The target was a bacterial YdhG-like domain-containing protein: MNNKTGIQPIDEYIAAFPEEVQEKLISIYRLIAGDVPEATVKISYGMPTFVLNGNLVHFAAFKNHIGFYPAPSGIQAFQEELAGYKTSKGAIQFPLDKPVPYELISKITAFRVAENVKNN

The starting nanobody, numbered sequentially along its chain, was: QWQLVESGGGLVQAGGSLRLSCTASGFTGSIYRIGWYRQTAGNEREWVAFIMSDGFTIYADSVKGRFTISRDNAKNTVYLQMNSLKPEDTAVYYCAARQGGRREDYHWGQGTPVTVSS

This is the structural model for those sequences.
């Protein structure tokens, strides 16, 4: 079973966190990488960042939550589904004491893919 | 022309096991992932597990340690091994395939019912 991404800067970022948080970060990475194999990934703003015709999404771990950053348009498009989460203009907080909403992450990412592909 | 066909559902006692199958046919292009979902009457579909094209698996917390998703590429089939079943696992189980990042690239099977009696 792979516990690493194979991309050294991403693996180094993930390794800084407790094991249970690492599992969540790796799962988020592998979900998005599998959904959008044409995207590249780097560290930007200190966070794992997927890139497809510009920045696509970022994600990061914090003390009590995972931050997901799908741009303001991604949050605006999913307001109803996001009603149970803390959000700001460009960020969503997924509490670490609750399940990660992988299907929602996938849907928001797909929206962002469509935006980035259309705008180019 | 593409199809996802689930099978393996049925009635089982609590603590028992079932193995669900999802066979894909007629797809053109790559399938990025296959997932299992379940739905009880009056509720929205609940995600259960994903298997990615490279074999990496992700599970919902409610099934972790009890369910195992796997695939047989030669048969174009994904399995969900469900062990230590609970009455709360009673649902119609659906497989779904995703071929890309767009919403029309998501395909669903017809469902297979699972009932877990106490």

Every structure and effect reported here rests on a computed prediction of the interface, not on measurement.

The first trial combined Y32D and R33Q in CDR1 and gave a far poorer predicted binder than the starting design, which remained the baseline. Binder Y32 had rested against target D35 and P37, while R33 had formed salt bridges with target D35 and E103 and a hydrogen bond to S106. The variant could not be placed reliably. Removing a positive charge and adding a negative one beside an acidic surface was a plausible cause, although the two effects were not separated.

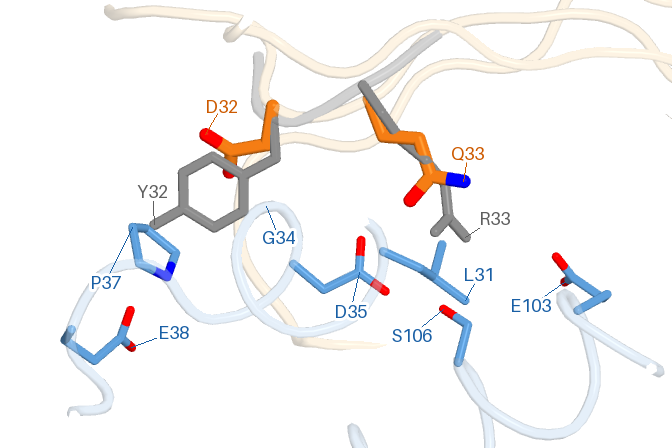
Y32D and R33Q laid onto the earlier pose, with old side chains gray, new ones orange and target residues, including D35, P37 and E103, blue. Dashes in these pictures mark polar contacts in a single prediction; some don't hold up in repeat predictions, and the text doesn't count them.

In the second trial, Y32L alone improved predicted binding. Leucine lay against target D35 and P37 just as tyrosine had, so the contacts did not explain the gain, although a compact aliphatic group may have fitted better beside the proline ring. Y32L was carried into the baseline.

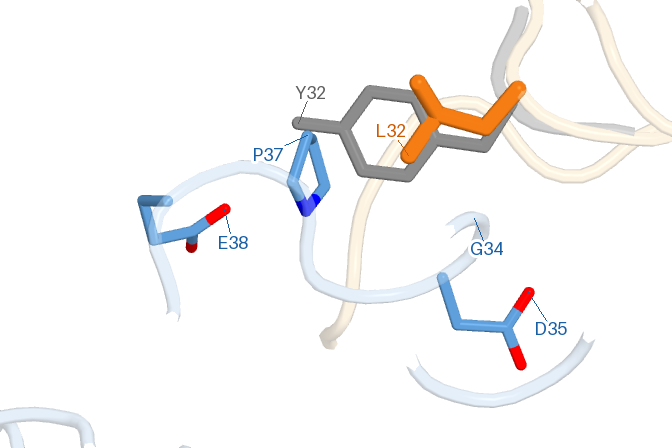
Y32L beside target G34, D35, P37 and E38.

The third trial paired F56Q in CDR2 with G100H in CDR3, and predicted binding was greatly reduced. The binder's F56 ring had covered target S27 and R30, whereas G100 had only grazed target D35. No dependable pose emerged. Either the loss of the aromatic surface or the addition of bulk at a flexible glycine could have been responsible.

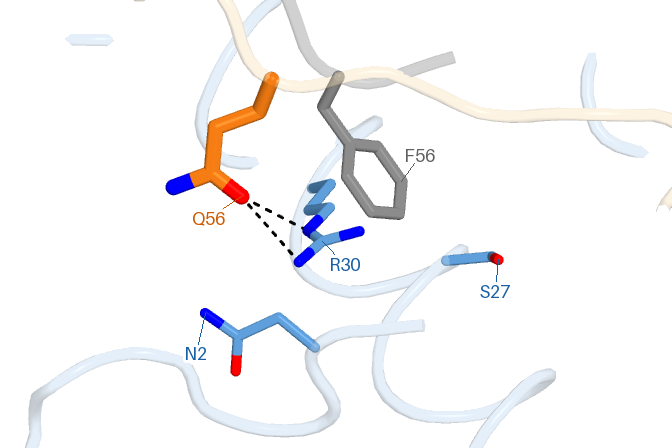
F56Q near target N2, S27 and R30.

F50Y and F56L in CDR2, with R102M in CDR3, made the fourth trial's variant a much poorer predicted binder. In the baseline, binder F50 met target L31, F56 met target S27 and R30, and R102 lay just within reach of target A110. With three substitutions and an uncertain binding geometry, the loss could not be assigned to one position.

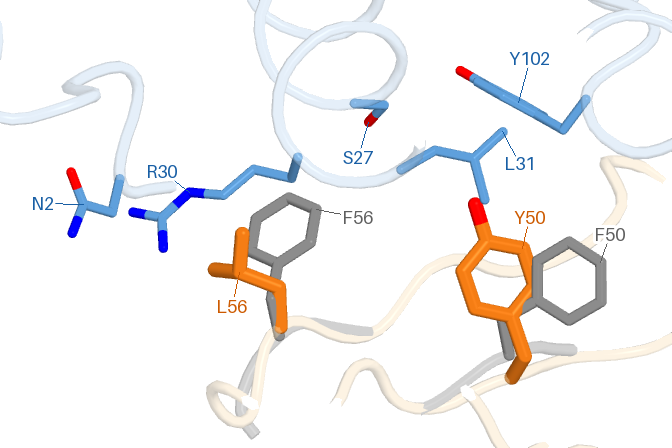
F50Y and F56L laid onto the earlier pose, near target S27, R30, L31 and Y102.

The fifth trial, R98N in CDR3, sharply reduced predicted binding. The arginine had lain against target D35 and formed a salt bridge with it; asparagine, shorter and neutral, made no persistent contact. Binder M52 also lost its packing against target G34. This single substitution suggested that a long, positively charged side chain reaching the aspartate was an important anchor.

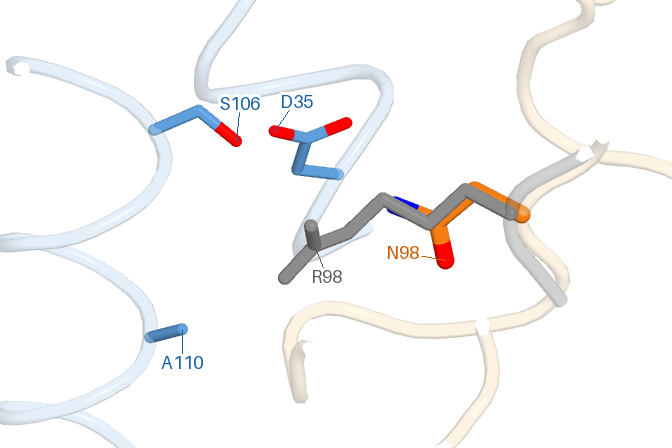
R98N with target D35, S106 and A110.

The sixth trial introduced Q99L, R103S and Y106D into CDR3 and produced a better predicted binder. Binder positions 99 and 106 had no stable target contact before or after, and position 103 only brushed target A110 in both designs. The contacts therefore offered no explanation, though an effect on the loop's shape or charge was possible. All three substitutions entered the baseline.

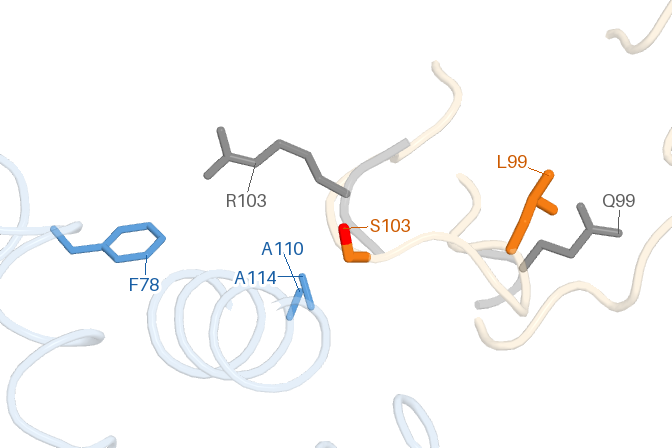
Q99L and R103S with target F78, A110 and A114.

In the seventh trial, F50Y in CDR2 and G101S in CDR3 improved predicted binding, and both were retained. Tyrosine preserved the ring contact with target L31. Where glycine had made no lasting contact, serine met target V36 and hydrogen-bonded to E38. Binder R98 and R102 gained packing against target D35 and V113, respectively, while framework Y37 lost its packing against target E103. The serine hydroxyl offered a likely explanation, but its contribution was not isolated.

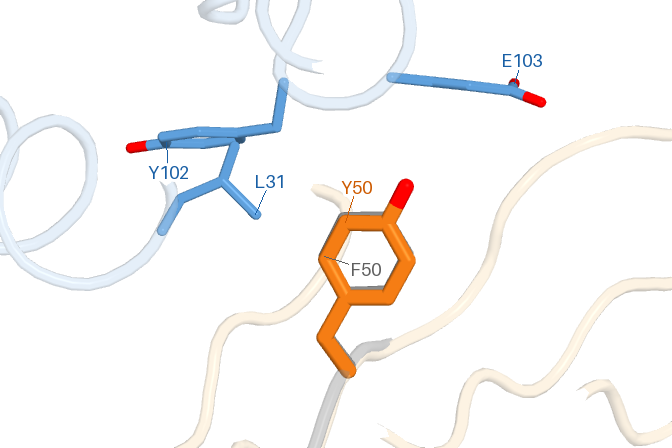
F50Y beside target L31, Y102 and E103.

The eighth trial placed M52Y in CDR2 and yielded a far poorer predicted binder. Methionine had fitted against target L31 and G34. Tyrosine instead lay against target S106 and K107 in a different binding pose, with hydrogen bonds to the side chain and backbone of S106. The rigid ring probably could not occupy the space that suited a flexible methionine, and the new hydrogen bonds did not compensate.

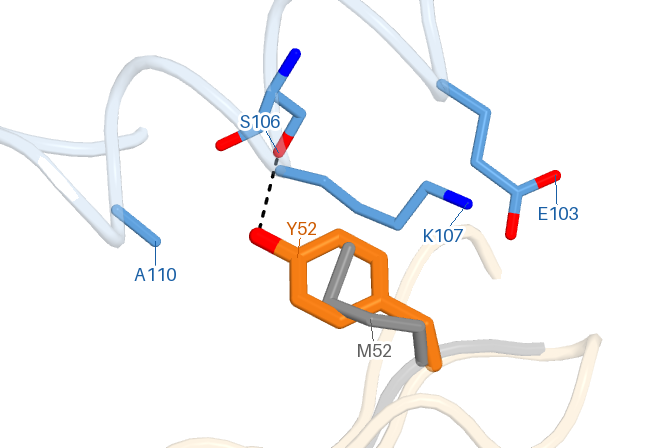
M52Y with the old binder laid onto the new pose, near target E103, S106, K107 and A110.

With R102L in CDR3, the ninth trial left predicted binding essentially unchanged, and the baseline kept its arginine. Packing shifted from target V113 and V117 to V113 and A114, suggesting that this nonpolar helical patch accepted either leucine or the aliphatic stem of arginine. Elsewhere, binder R33 and Y37 gained packing against target D35 and E103, respectively, while binder I58 lost contact with target L31 and R98 lost its hydrogen bond to target S106.

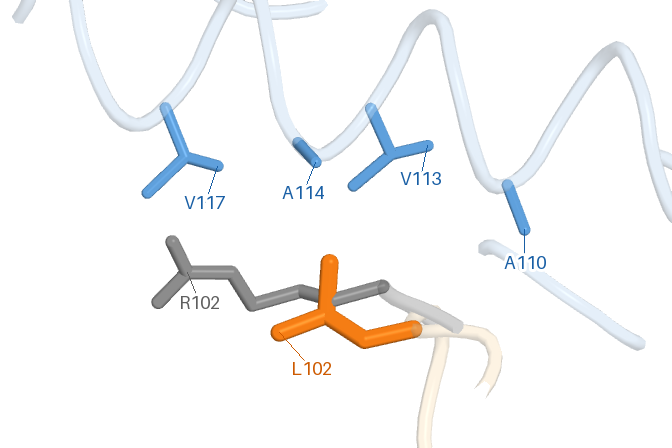
R102L against target A110, V113, A114 and V117.

The tenth trial combined M52Y with I58V in CDR2, and predicted binding fell steeply. The nanobody again adopted a different pose, with position 52 leaving target L31 and G34 for S106 and K107. Binder I58 had spanned target S27, L31 and Y102, whereas valine met A110. Because M52Y alone had caused a similar rearrangement, little could be inferred about valine except that it provided no rescue.

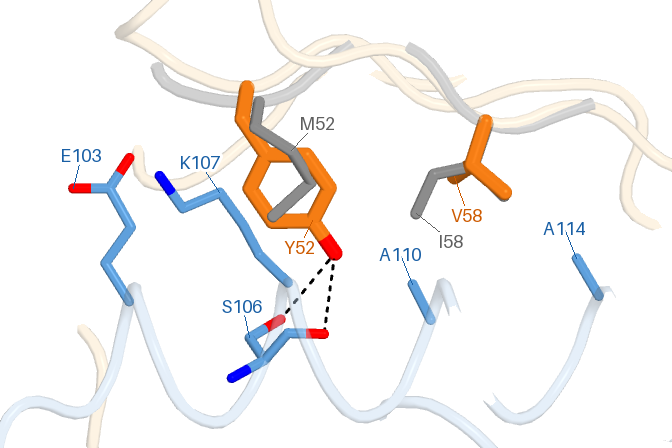
M52Y and I58V with the old binder laid onto the new pose, near target S106, K107 and A110.

L32Q in CDR1, the eleventh trial, gave a poorer predicted binder. Glutamine kept the contact with target P37 but lost leucine's contact with D35, although binder Y37 regained packing against target E103. Together with the earlier substitutions at position 32, this suggested that the site favored a moderately sized nonpolar side chain over a polar one.

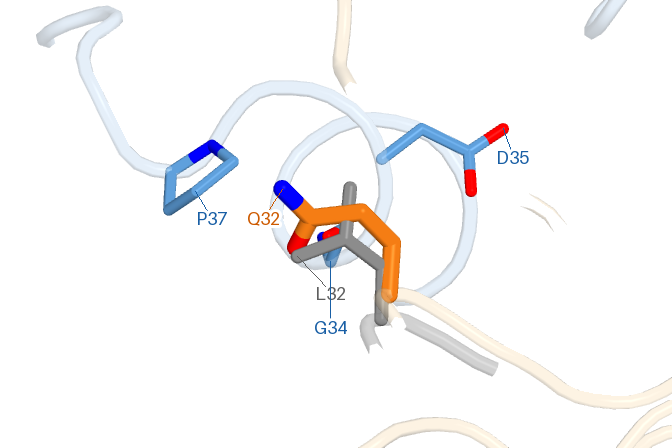
L32Q beside target G34, D35 and P37.

The twelfth trial brought together Y50F and M52Y in CDR2 and G100T in CDR3, greatly reducing predicted binding. In an altered pose, binder Y52 once more engaged target S106 and K107. Position 50 exchanged its packing against target L31 for a glancing contact with D35, and position 100 lost its own marginal contact with that aspartate. The recurring shift pointed to M52Y as a sufficient cause.

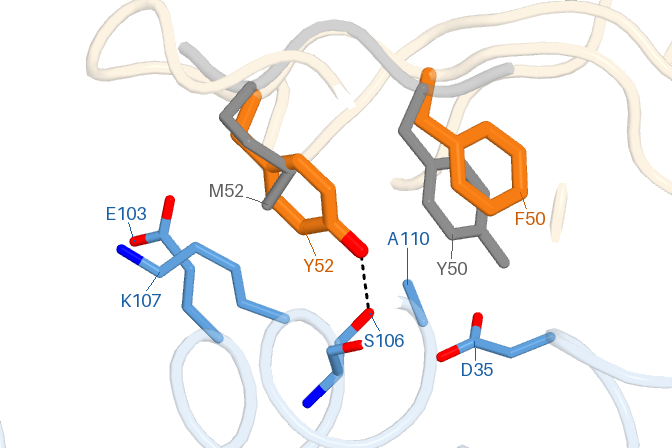
Y50F and M52Y with the old binder laid onto the new pose, near target D35, S106 and K107.

In the thirteenth trial, R98S and G100K in CDR3 reduced predicted binding. Serine gave up the arginine's packing and salt bridge with target D35 and its hydrogen bond to S106. Lysine found no stable partner, and binder S101 lost its contacts with target V36 and E38. A positive charge two positions along the loop apparently could not stand in for one directed at the aspartate.

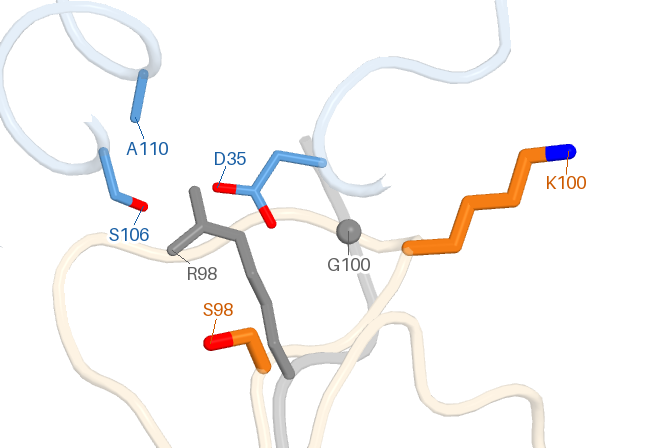
R98S and G100K with target D35, S106 and A110.

The fourteenth trial, M52S with D54Q in CDR2, resulted in a much poorer predicted binder. Neither new side chain held a contact, so both the methionine's packing against target L31 and G34 and the aspartate's salt bridge with target R30 disappeared. Binder F56 also lost target I26, while Y37 gained packing against target E103. Nonpolar contact and charge pairing were removed together, leaving their separate costs unknown.

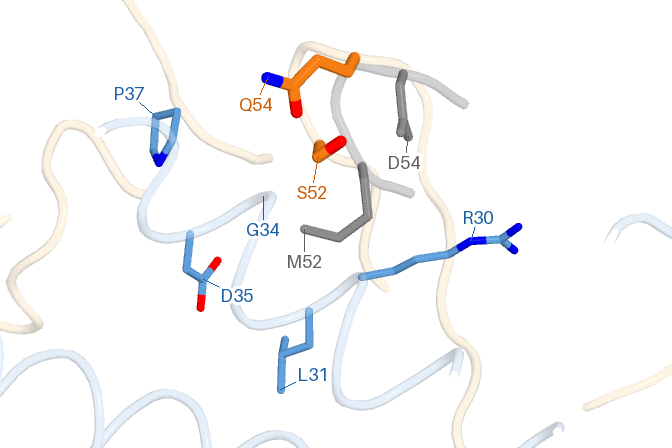
M52S and D54Q near target R30, L31 and G34.

Introducing F56E into CDR2 in the fifteenth trial strongly reduced predicted binding. Phenylalanine had lain across target I26, S27 and R30. Glutamate contacted only R30, forming a salt bridge as the existing one from binder D54 was lost. The substitution thus appeared to trade one ion pair for another while sacrificing broad aromatic packing along the helix.

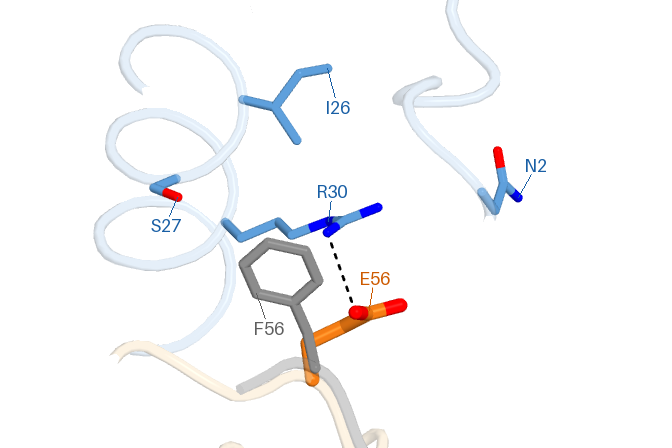
F56E beside target I26, S27 and R30.

The sixteenth trial made one substitution in each CDR, R33N, F56Y and S103R, and the variant was a poorer predicted binder. Asparagine lost the salt bridge to target D35 and the hydrogen bond to S106, and binder L32 also lost its packing against D35. Tyrosine kept target S27 and R30, exchanged I26 for M1 and hydrogen-bonded to S27. Binder R103 paired with target E103, hydrogen-bonded to S106 and met K107 and A110, while binder Y37 and Y50 gained hydrogen bonds to target E103. These additions may have been outweighed by the losses around D35, although no substitution was isolated.

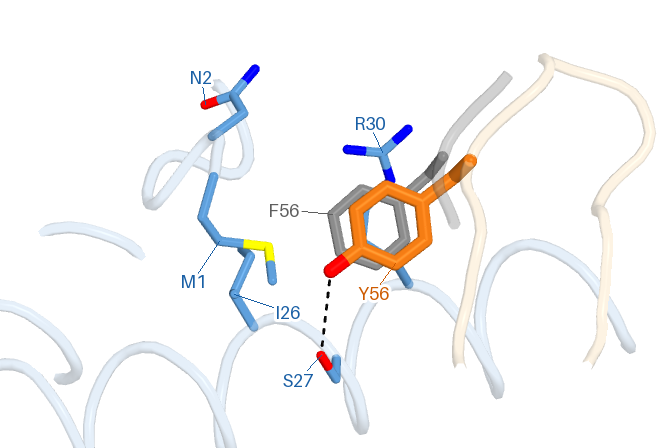
F56Y near target M1, I26, S27 and R30.

In the seventeenth trial, F56E and I58P in CDR2 left predicted binding far below the baseline. The original side chains had together covered target I26, S27, R30, L31 and Y102, and the variant had no reliable placement. F56E had already been damaging alone; proline may additionally have distorted the binder's backbone.

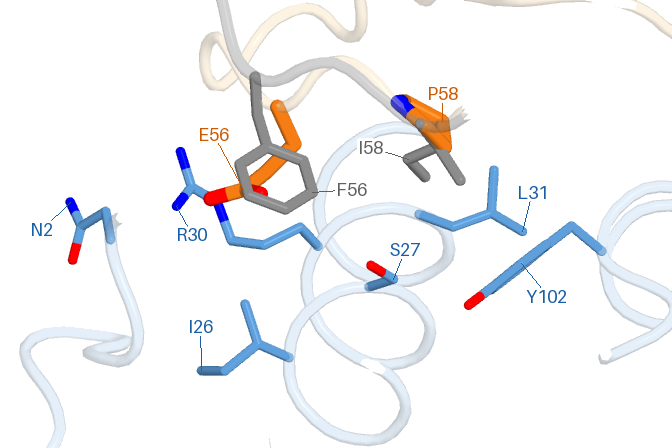
F56E and I58P laid onto the earlier pose, near target I26, S27, R30, L31 and Y102.

G100M and R102F in CDR3, the eighteenth trial, produced a far poorer predicted binder. Methionine only skimmed target P37 and E38, much as glycine had skimmed D35. Phenylalanine retained target V113 but met D35 and V36 in place of V117. Binder R98 lost its packing against target D35, as did framework W47 against target E103. The larger nonpolar groups may have crowded the region around D35, but neither could be singled out.

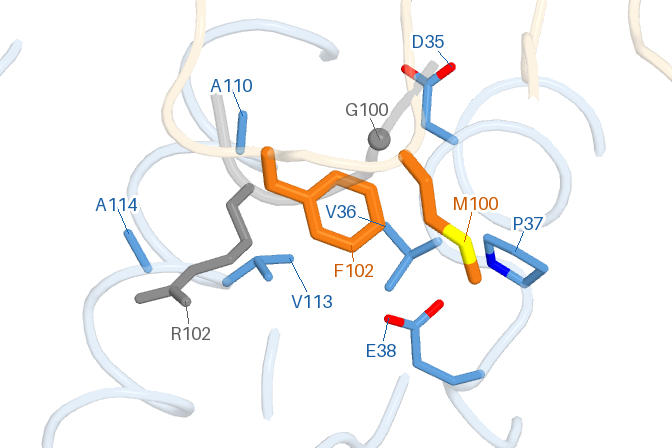
G100M and R102F among target D35, V36, P37, E38 and V113.

The nineteenth trial combined R33L in CDR1 with R98G in CDR3, and predicted binding was severely reduced. Both arginines had formed salt bridges with target D35 and hydrogen bonds to S106, which neither new side chain could supply. No trustworthy pose was obtained, consistent with the losses in every earlier variant lacking either arginine.

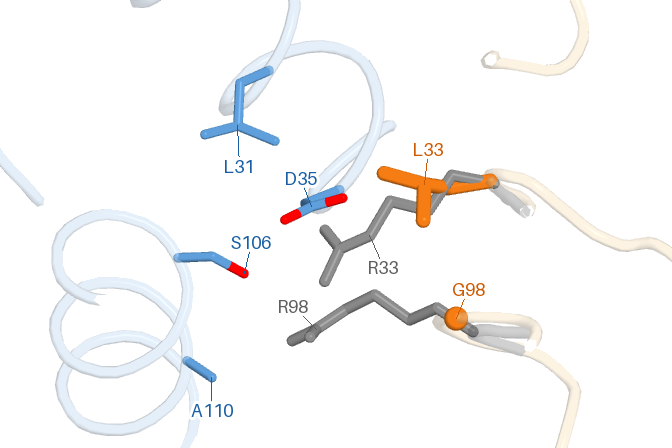
R33L and R98G laid onto the earlier pose, near target L31, D35, S106 and A110.

The best design overall was the baseline established in the seventh trial, carrying Y32L, F50Y, Q99L, G101S, R103S and Y106D. It was a far better predicted binder than the starting nanobody, and its interface was modelled with confidence.

Its sequence was: QWQLVESGGGLVQAGGSLRLSCTASGFTGSILRIGWYRQTAGNEREWVAYIMSDGFTIYADSVKGRFTISRDNAKNTVYLQMNSLKPEDTAVYYCAARLGSRSEDDHWGQGTPVTVSS

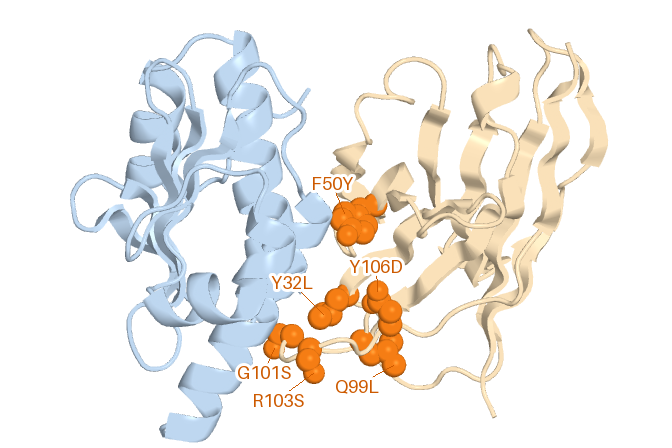
The whole final complex, with the target pale blue, the binder pale orange and side chains differing from the start shown as orange spheres.

Taken together, the predictions favored a binder that met target D35 and S106 with arginines at positions 33 and 98, the evidence being most direct for R98. They also favored close nonpolar packing along the target helix from I26 to G34, supplied by an aromatic ring at binder position 50, a flexible methionine at 52, phenylalanine at 56 and isoleucine at 58, with D54 pairing with target R30 alongside. Leucine was preferred at binder position 32, against target D35 and P37. A serine at 101 that reached target E38 accompanied an improvement, and position 102 accepted arginine or leucine against target V113. Framework W47, D61 and K64 contacted target Y102, P99 and E23, respectively, but were never varied.

The predictions disfavored removing either anchoring arginine, placing tyrosine at binder position 52, replacing the ring at 56 with an acidic group, or putting glutamine at 32. Enlarging position 100 always coincided with reduced predicted binding, though only in combination with other substitutions. New hydrogen bonds and salt bridges brought no net predicted benefit when the helix packing or the contacts with target D35 were given up.